The target is the bacterial RelE/StbE replicon stabilization toxin.

Its sequence is: MTYSLKFHPDALEEWGNLPEPVKNYFKNKLEQRLENPHTPKSRLSGGYNLYKIKRMRPAFRLTYHVNDTELIVTALSVGKRDGEVYKEMLKRLNNN

The starting binder, a nanobody numbered sequentially along its chain, is: DVQLVESGGGLVQPGGSLRLSCAASGFTSGEYDLSWFRQAPGKEREFIGAINLVIEYKYYADSEKGRFTISRDNSKNTLYLQMNSLRPEDTAVYYCAAERQGYNPYKSSTIYWGQGTLVTVSS

In silico complex, binder last:
């Protein structure tokens, strides 16, 4: 199954502000995840098909949602702080 | 203004190859995803494949796996479609399209279309 990748508008802005090494890290990780977006150890709670990708040094997080009907992975938030990244992810998940 | 101009269409024999080009302008790199579609006579427009320009990730419709390859000139906004092992059923008008990156995928989005380039696969 091949998934398309979309960025929520606010996540795209956050992406644009990332240092280049952090962008390269998440680019590589997203390419891997798009081949198999359902990664159990990265799944966030709540049954929403929500996942995270972590970078440790320096610490950054990227969150995404998987829509299996449309075959879309949507990057919802990216940033340094776990709590803020998670809060923004939830807010954006239902931003229609 | 976003503008997309396809070229490279023409007549080709079955089993042959053809490379289409799409010159894209009017936007900043990374602002849009670029894609290829086709429309055969009497059929609906069909997705072939796309490239996400934020991370340069390529993906294809399952029906086109293995024969068609998307590529991009890293220095320019030019998208390519390499078509191999062409068959008469590949005869169609081929379109380049751009869809704005950063738009909510759960809402209607604006898609910009090129004028298309005709590919005819016949003996």
């Amino acid at each position: 199954m091949t998934y398309s990748l979309k960025f929520h508008p606010d996540a795209l802005e956050e992406w644009g502000n990332l240092p280049e090494p952090v962008k390269n890290y998440f680019k590589n990780k997203l390419e891997q995840r798009l081949e198999n977006p359902h990664t159990p150890k990265s799944r966030l709670s709540g049954g929403y098909n929500l996942y995270k990708i972590k970078r440790m040094r320096p610490a950054f997080r990227l969150t995404y949602h998987v829509n299996d009907t449309e075959l879309i992975v949507t990057a919802l938030s990216v940033g340094k702080r776990d709590g803020e990244v998670y809060k923004e992810m939830l807010k954006r998940l239902n931003n229609n | 203004d976003v503008q997309l101009v396809e070229s490279g269409g023409g007549l080709v024999q079955p089993g042959g190859s053809l490379r289409l080009s799409c010159a894209a302008s009017g936007f900043t790199s990374g602002e849009y995803d670029l894609s290829w579609f086709r429309q055969a006579p009497g059929k609906e427009r069909e997705f072939i494949g796309a490239i996400n320009l934020v991370i340069e990730y390529k993906y294809y419709a399952d029906s086109e796996k293995g024969r068609f390859t998307i590529s991009r000139d890293n220095s320019k906004n030019t998208l390519y479609l390499q078509m191999n092992s062409l068959r008469p059923e590949d005869t169609a008008v081929y379109y380049c399209a751009a869809e704005r990156q950063g738009y909510n995928p759960y809402k209607s989005s604006t898609i910009y279309w090129g004028q298309g380039t005709l590919v005819t696969v016949s003996s």

All structures and binding changes here are a model's predictions, not measurements.

The first trial changes the binder's asparagine 52 to glycine, valine 54 to isoleucine, isoleucine 55 to alanine and glutamate 99 to aspartate. Asn52 hydrogen-bonds to the backbone of target Leu5, Val54 and Ile55 cover a largely hydrophobic patch around target Trp15, and Glu99 forms a salt bridge with target Lys6. The variant is predicted to be affinity-lowering. It cannot be placed reliably, perhaps because the shortened side chains no longer reach their partners. Our template, the best design so far, remains the starting one.

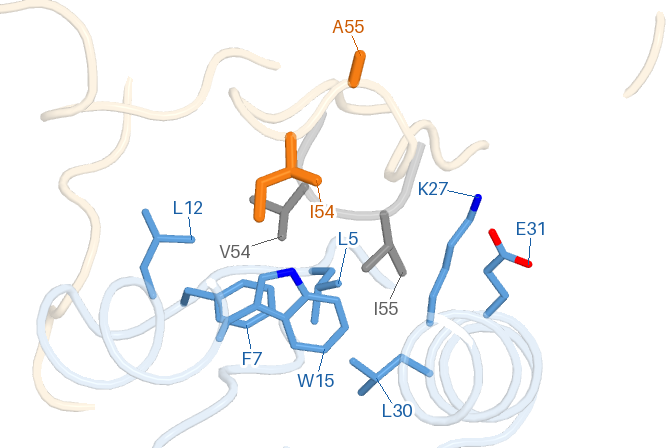
Valine 54 to isoleucine and isoleucine 55 to alanine, old side chains gray and new orange, with target residues including Leu5, Phe7 and Trp15 in blue. Only one of the repeated predictions is pictured each time, with dashes for its possible hydrogen bonds; some don't hold up in repeat predictions, and the text doesn't count them.

Next comes glycine 102 to asparagine, in CDR3. The glycine only grazes target Phe7, His8 and Pro9. Predicted binding is on par with the template's. Asn102 rests against target Pro9, apparently to little benefit, and is not kept.

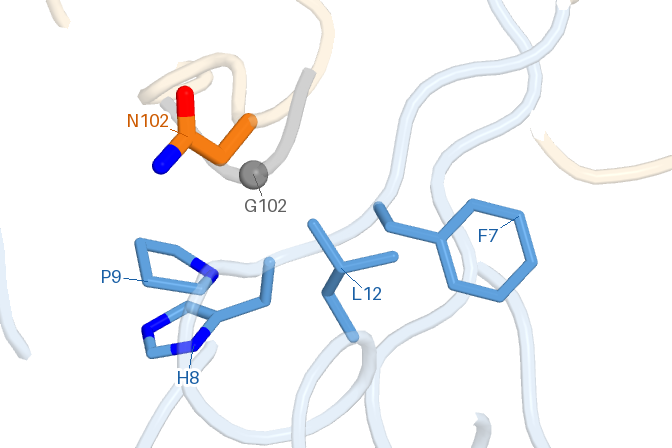
Glycine 102 to asparagine, beside target Phe7, His8, Pro9 and Leu12.

Now take proline 105 to alanine, where the proline brushes target Thr74. The model expects binding to be essentially unaltered. Alanine merely brushes target Asn67 instead, suggesting a peripheral position. The template keeps proline.

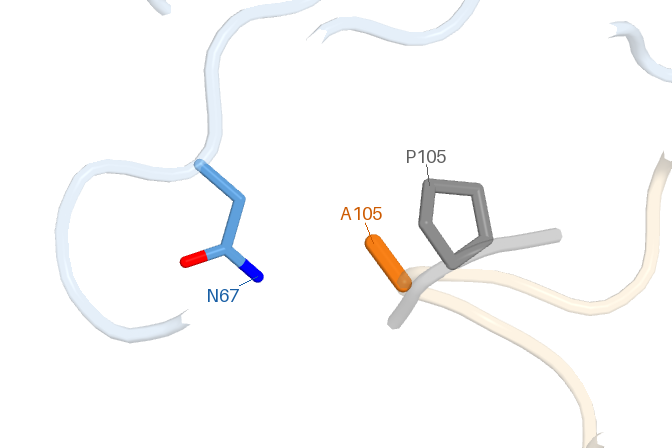
Proline 105 to alanine near target Asn67, with the old binder overlaid on the new pose.

The neighbouring substitution is tyrosine 106 to asparagine. The tyrosine hydrogen-bonds to target His65. This variant is computed to be affinity-enhancing and becomes the template. Asn106 has no stable partner, but binder Ile55 gains contact with target Phe7. Removing the ring may let the binder settle differently, though the local contacts don't explain the gain.

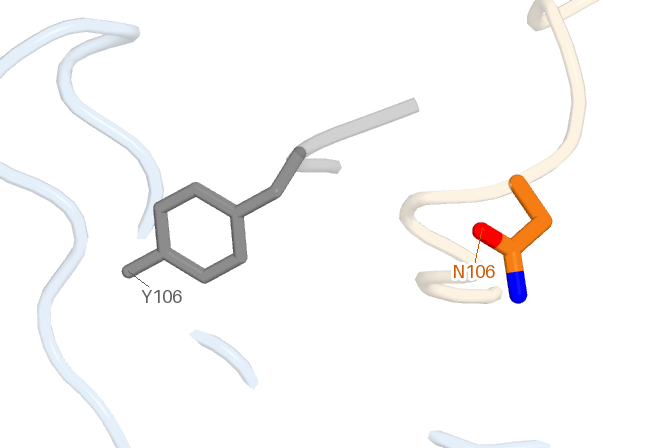
Tyrosine 106 to asparagine, with the old binder overlaid on the new pose.

Consider glycine 102 to leucine. In this template, the glycine makes a backbone-to-backbone hydrogen bond with target Phe7. Modelled binding roughly matches the template's, so glycine stays. Leucine lies against target Pro9 and Leu12, and the backbone pairing passes to binder Gln101. However, binder Asp33 loses its salt bridge to target Lys6, and Ile55 leaves target Phe7, so gains and losses may cancel.

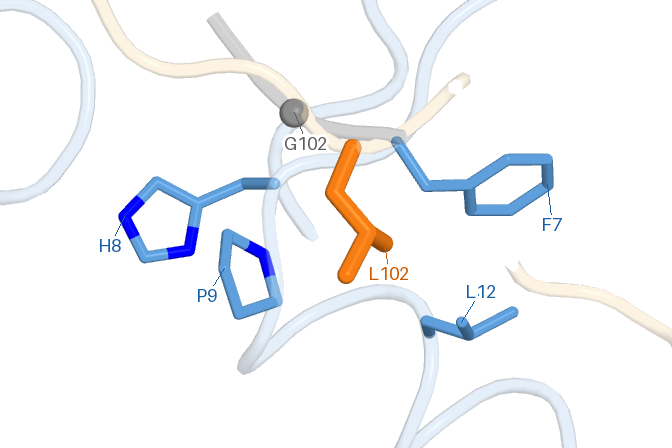
Glycine 102 to leucine, beside target Phe7, His8, Pro9 and Leu12.

Over in CDR2, we have tyrosine 57 to valine. The tyrosine leans on target Leu34. The model expects greatly diminished binding and finds no dependable pose. Valine is hydrophobic but probably too short to replace the ring.

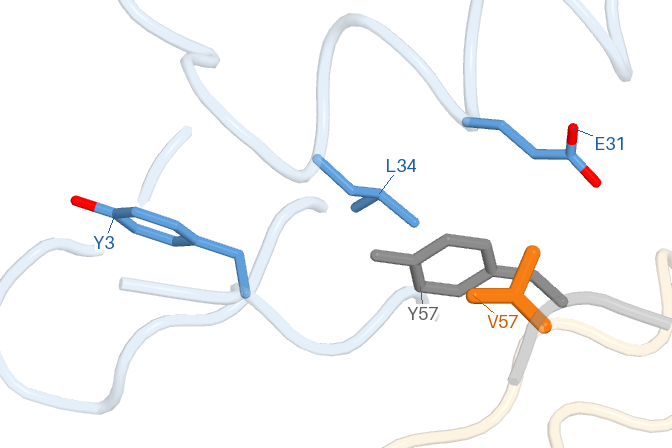
Tyrosine 57 to valine, with target Tyr3, Glu31 and Leu34.

The next trial combines tyrosine 57 to arginine, tyrosine 59 to leucine, arginine 100 to tyrosine and glycine 102 to serine. On the target, Tyr57 touches Leu34, Tyr59 covers Thr2 and Ser4, Arg100 grazes Lys6, and Gly102 bonds to Phe7. The combination is predicted to be strongly affinity-lowering. No convincing complex emerges; losing both CDR2 rings is a plausible cause, though not an isolated one.

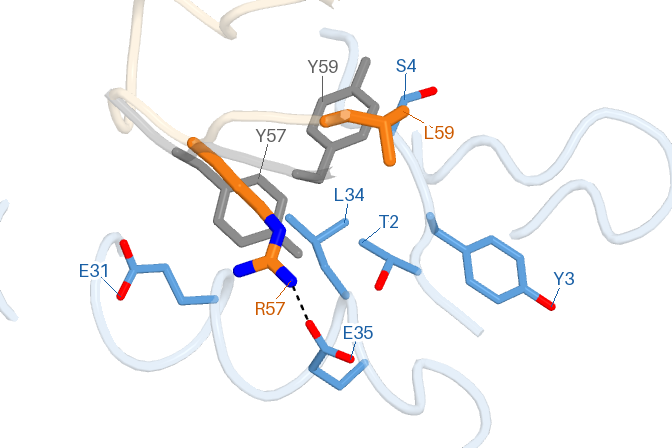
Tyrosine 57 to arginine and tyrosine 59 to leucine, with target Thr2, Ser4, Leu34 and Glu35.

What about asparagine 52 to methionine? The asparagine sits against target Leu5 and hydrogen-bonds to its backbone. Predicted binding is far worse than the template's. The pose becomes uncertain, likely because methionine is longer and lacks the amide that makes this bond.

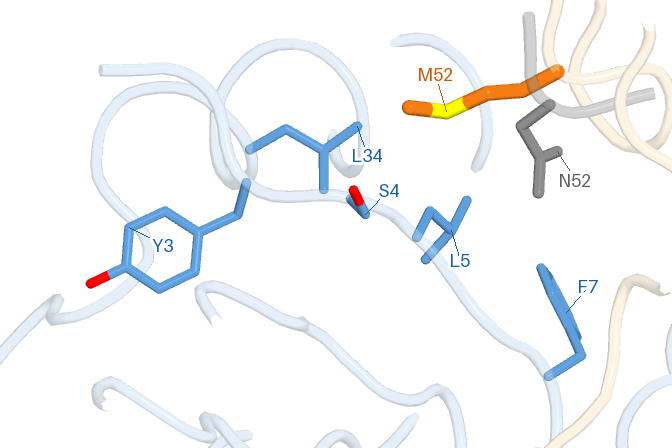
Asparagine 52 to methionine, with target Ser4, Leu5, Phe7 and Leu34.

Another trial pairs asparagine 52 to tyrosine with glutamine 101 to tyrosine. The original amides bond to the target's backbone at Leu5 and Phe7, respectively. The model expects much weaker binding. It offers no reliable placement, and bulky rings may simply not fit so close to that strand.

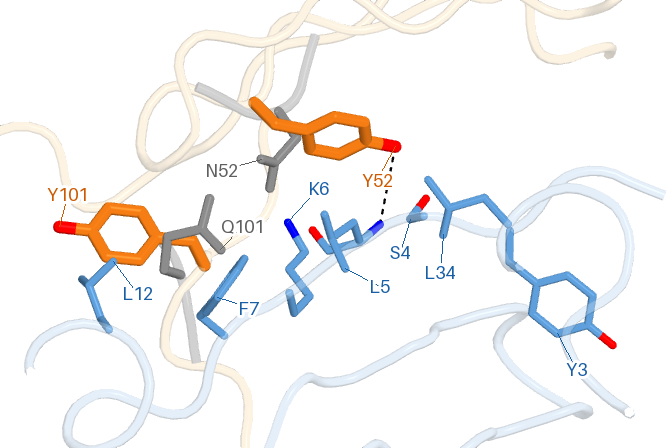
Asparagine 52 and glutamine 101, each to tyrosine, with target Leu5, Lys6 and Phe7.

Within CDR3, we now change glutamate 99 to tyrosine, glutamine 101 to tryptophan, glycine 102 to valine and tyrosine 103 to leucine. Glu99 pairs with target Lys6, the middle two bond to target Phe7, and Tyr103 rests on target Thr74. This variant is computed to be sharply affinity-lowering. Its pose is unresolved; the lost charge and added bulk could both contribute.

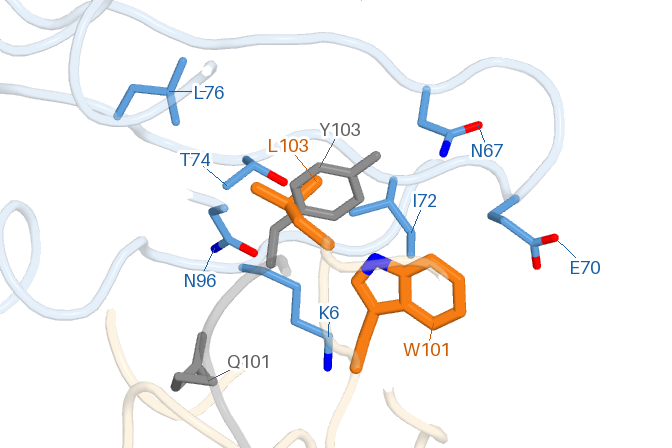
Tyrosine 103 to leucine and glutamine 101 to tryptophan, with target Lys6, Ile72, Thr74 and Leu76.

Still on the Asn106 template, take glutamate 31 to leucine, aspartate 33 to glutamate, glutamine 101 to valine and glycine 102 to leucine. In CDR1, binder Glu31 has no steady partner and Asp33 pairs with target Lys6; the other two bond to target Phe7. Predicted binding is better than the template's, and all four substitutions carry forward.

Leu31 now meets target Leu12, while Leu102 meets target Pro9 and Leu12. Val101 and Tyr103 pair backbone to backbone with target Phe7, and Tyr57 gains a hydrogen bond to target Glu35. These gains seem to outweigh losing position 33's salt bridge and some CDR2 packing. Leu102 alone was neutral, so the benefit presumably needs at least one of its companions.

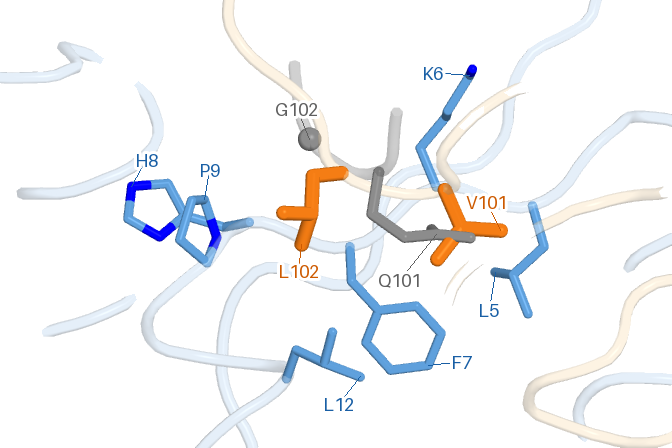
Glycine 102 to leucine and glutamine 101 to valine, with target Phe7, Pro9 and Leu12.

Next are tyrosine 57 to valine and glutamate 99 to alanine. Tyr57 now touches Glu31, Leu34 and Glu35 on a target helix, while Glu99 still pairs with target Lys6. The model expects binding to be greatly diminished. Valine retains only target Glu31, alanine scarcely reaches the lysine, and binder Leu31 loses target Leu12. New contacts with target Lys27 and Phe7 apparently cannot make up for the ring and the charge.

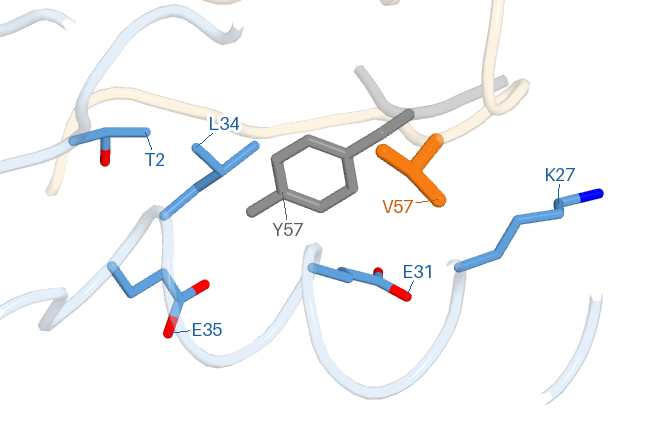
Tyrosine 57 to valine, with target Glu31, Leu34 and Glu35.

Now comes asparagine 52 to leucine, at the residue bonding to target Leu5's backbone. Modelled binding falls far below the template's, with no trustworthy pose. Leucine is close to asparagine in size, which points to the missing polar amide more than to bulk.

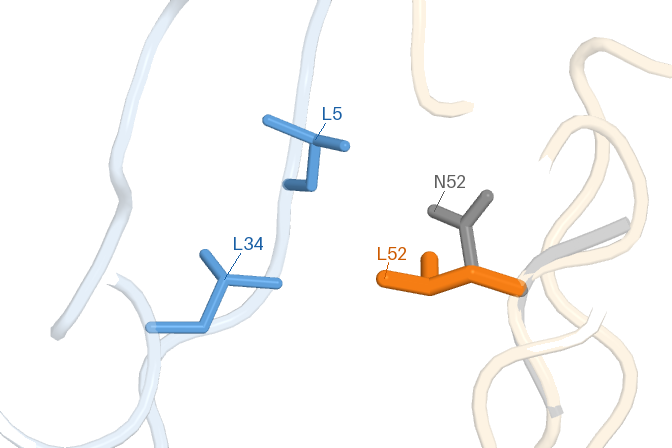
Asparagine 52 to leucine, overlaid on the earlier pose, with target Leu5 and Leu34.

Then we have glutamate 56 to aspartate, at a side chain that just skims target Glu31. The model expects about the same binding. Aspartate keeps the charge and the marginal contact, so length seems unimportant here. Glutamate stays.

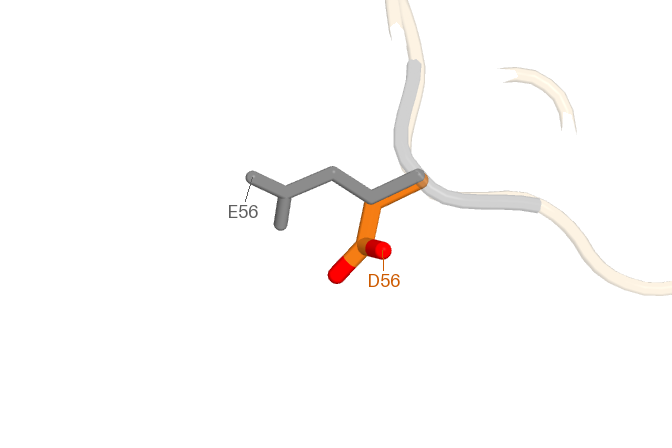
Glutamate 56 to aspartate on the binder.

The following trial changes leucine 31 to phenylalanine, glutamate 99 to lysine, valine 101 to leucine and asparagine 106 to isoleucine. The first three engage target Leu12, Lys6 and Phe7, respectively; Asn106 has no lasting contact. The variant is predicted to be strongly affinity-lowering. No clear pose results. Repulsion between Lys99 and target Lys6 is a natural suspect, but the other substitutions may share responsibility.

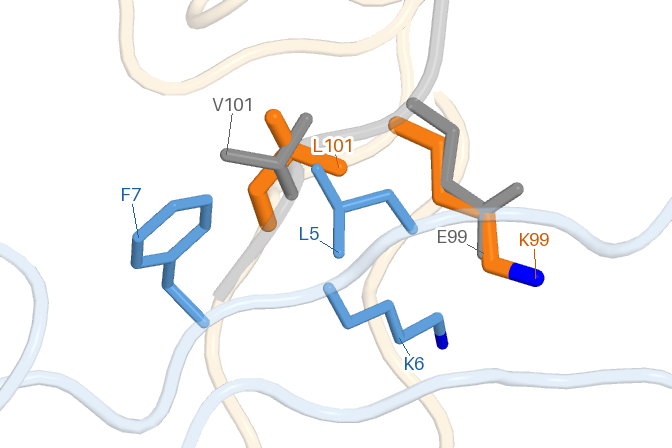
Valine 101 to leucine and glutamate 99 to lysine, with target Leu5, Lys6 and Phe7.

Consider arginine 100 to serine with serine 108 to proline. Arg100 bonds through its backbone to target Lys6, and Ser108 makes no consistent contact. Predicted binding is better than the template's, so both are adopted. Ser100 preserves the bond, Pro108 still lacks a partner, and binder Val54 regains target Leu12. Removing a positive charge near the lysine may help, as may stiffening the loop; this trial cannot separate them.

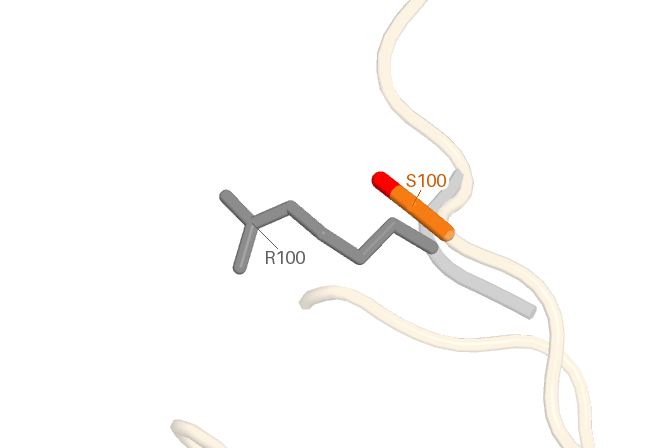
Arginine 100 to serine on the binder.

Now take isoleucine 55 to leucine, tyrosine 59 to alanine, serine 100 to tyrosine and leucine 102 to valine. Ile55 nestles among target Leu5, Trp15, Lys27 and Leu30; the others contact target Thr2, Lys6 and Leu12, respectively. The model expects severely diminished binding, so the template stands. The binder has no secure placement, possibly because several packing surfaces change shape at once.

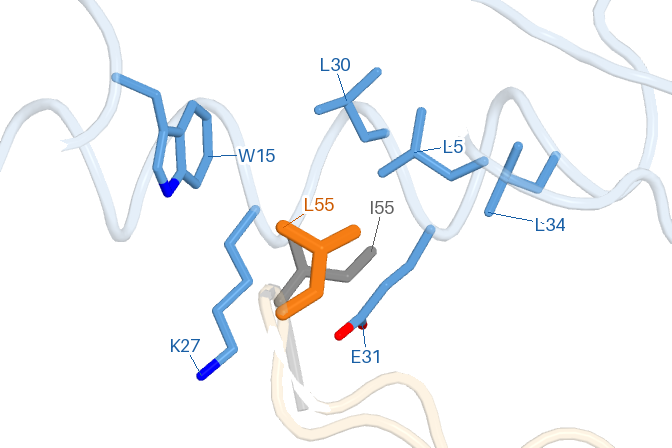
Isoleucine 55 to leucine, with target Leu5, Trp15, Lys27 and Leu30.

The best design overall therefore carries Leu31, Glu33, Ser100, Val101, Leu102, Asn106 and Pro108. It is predicted to bind far better than the starting nanobody, with moderate confidence in the modelled interface.

Its sequence is: DVQLVESGGGLVQPGGSLRLSCAASGFTSGLYELSWFRQAPGKEREFIGAINLVIEYKYYADSEKGRFTISRDNSKNTLYLQMNSLRPEDTAVYYCAAESVLYNPNKPSTIYWGQGTLVTVSS

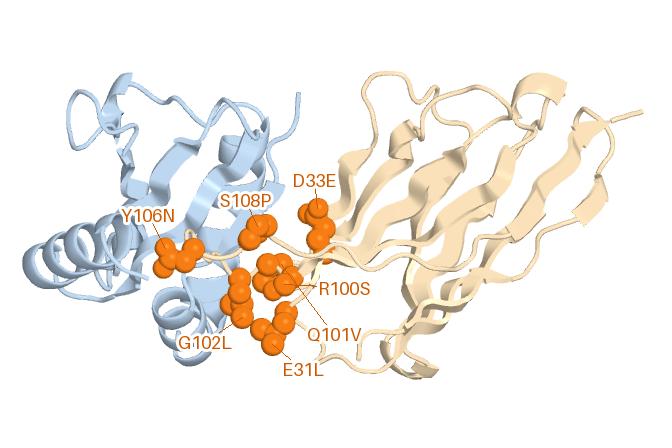
The final complex, target pale blue and binder pale orange, with side chains that differ from the start as orange spheres.

So what does this target want? Along its strand from Leu5 to Phe7, the predictions favor polar recognition: the binder's Asn52 bonding to the backbone, an acidic Glu99 facing target Lys6, and backbone hydrogen bonds from binder positions 100, 101 and 103. Against its helices, they favor aliphatic side chains, with Val54 and Ile55 around target Trp15 and leucines at 31 and 102 on target Leu12. They also favor tyrosine at 57, which reaches both target Leu34 and Glu35.

Binder positions 56 and 105 tolerate the substitutions tried, and 106 does better with asparagine than tyrosine. The clearest things to avoid are a hydrophobic replacement for Asn52 and shrinking Tyr57 to valine. Replacing Glu99 or Tyr59, or putting aromatic rings at 100 or 101, also accompanies weaker predicted binding, though that evidence comes only from combined substitutions.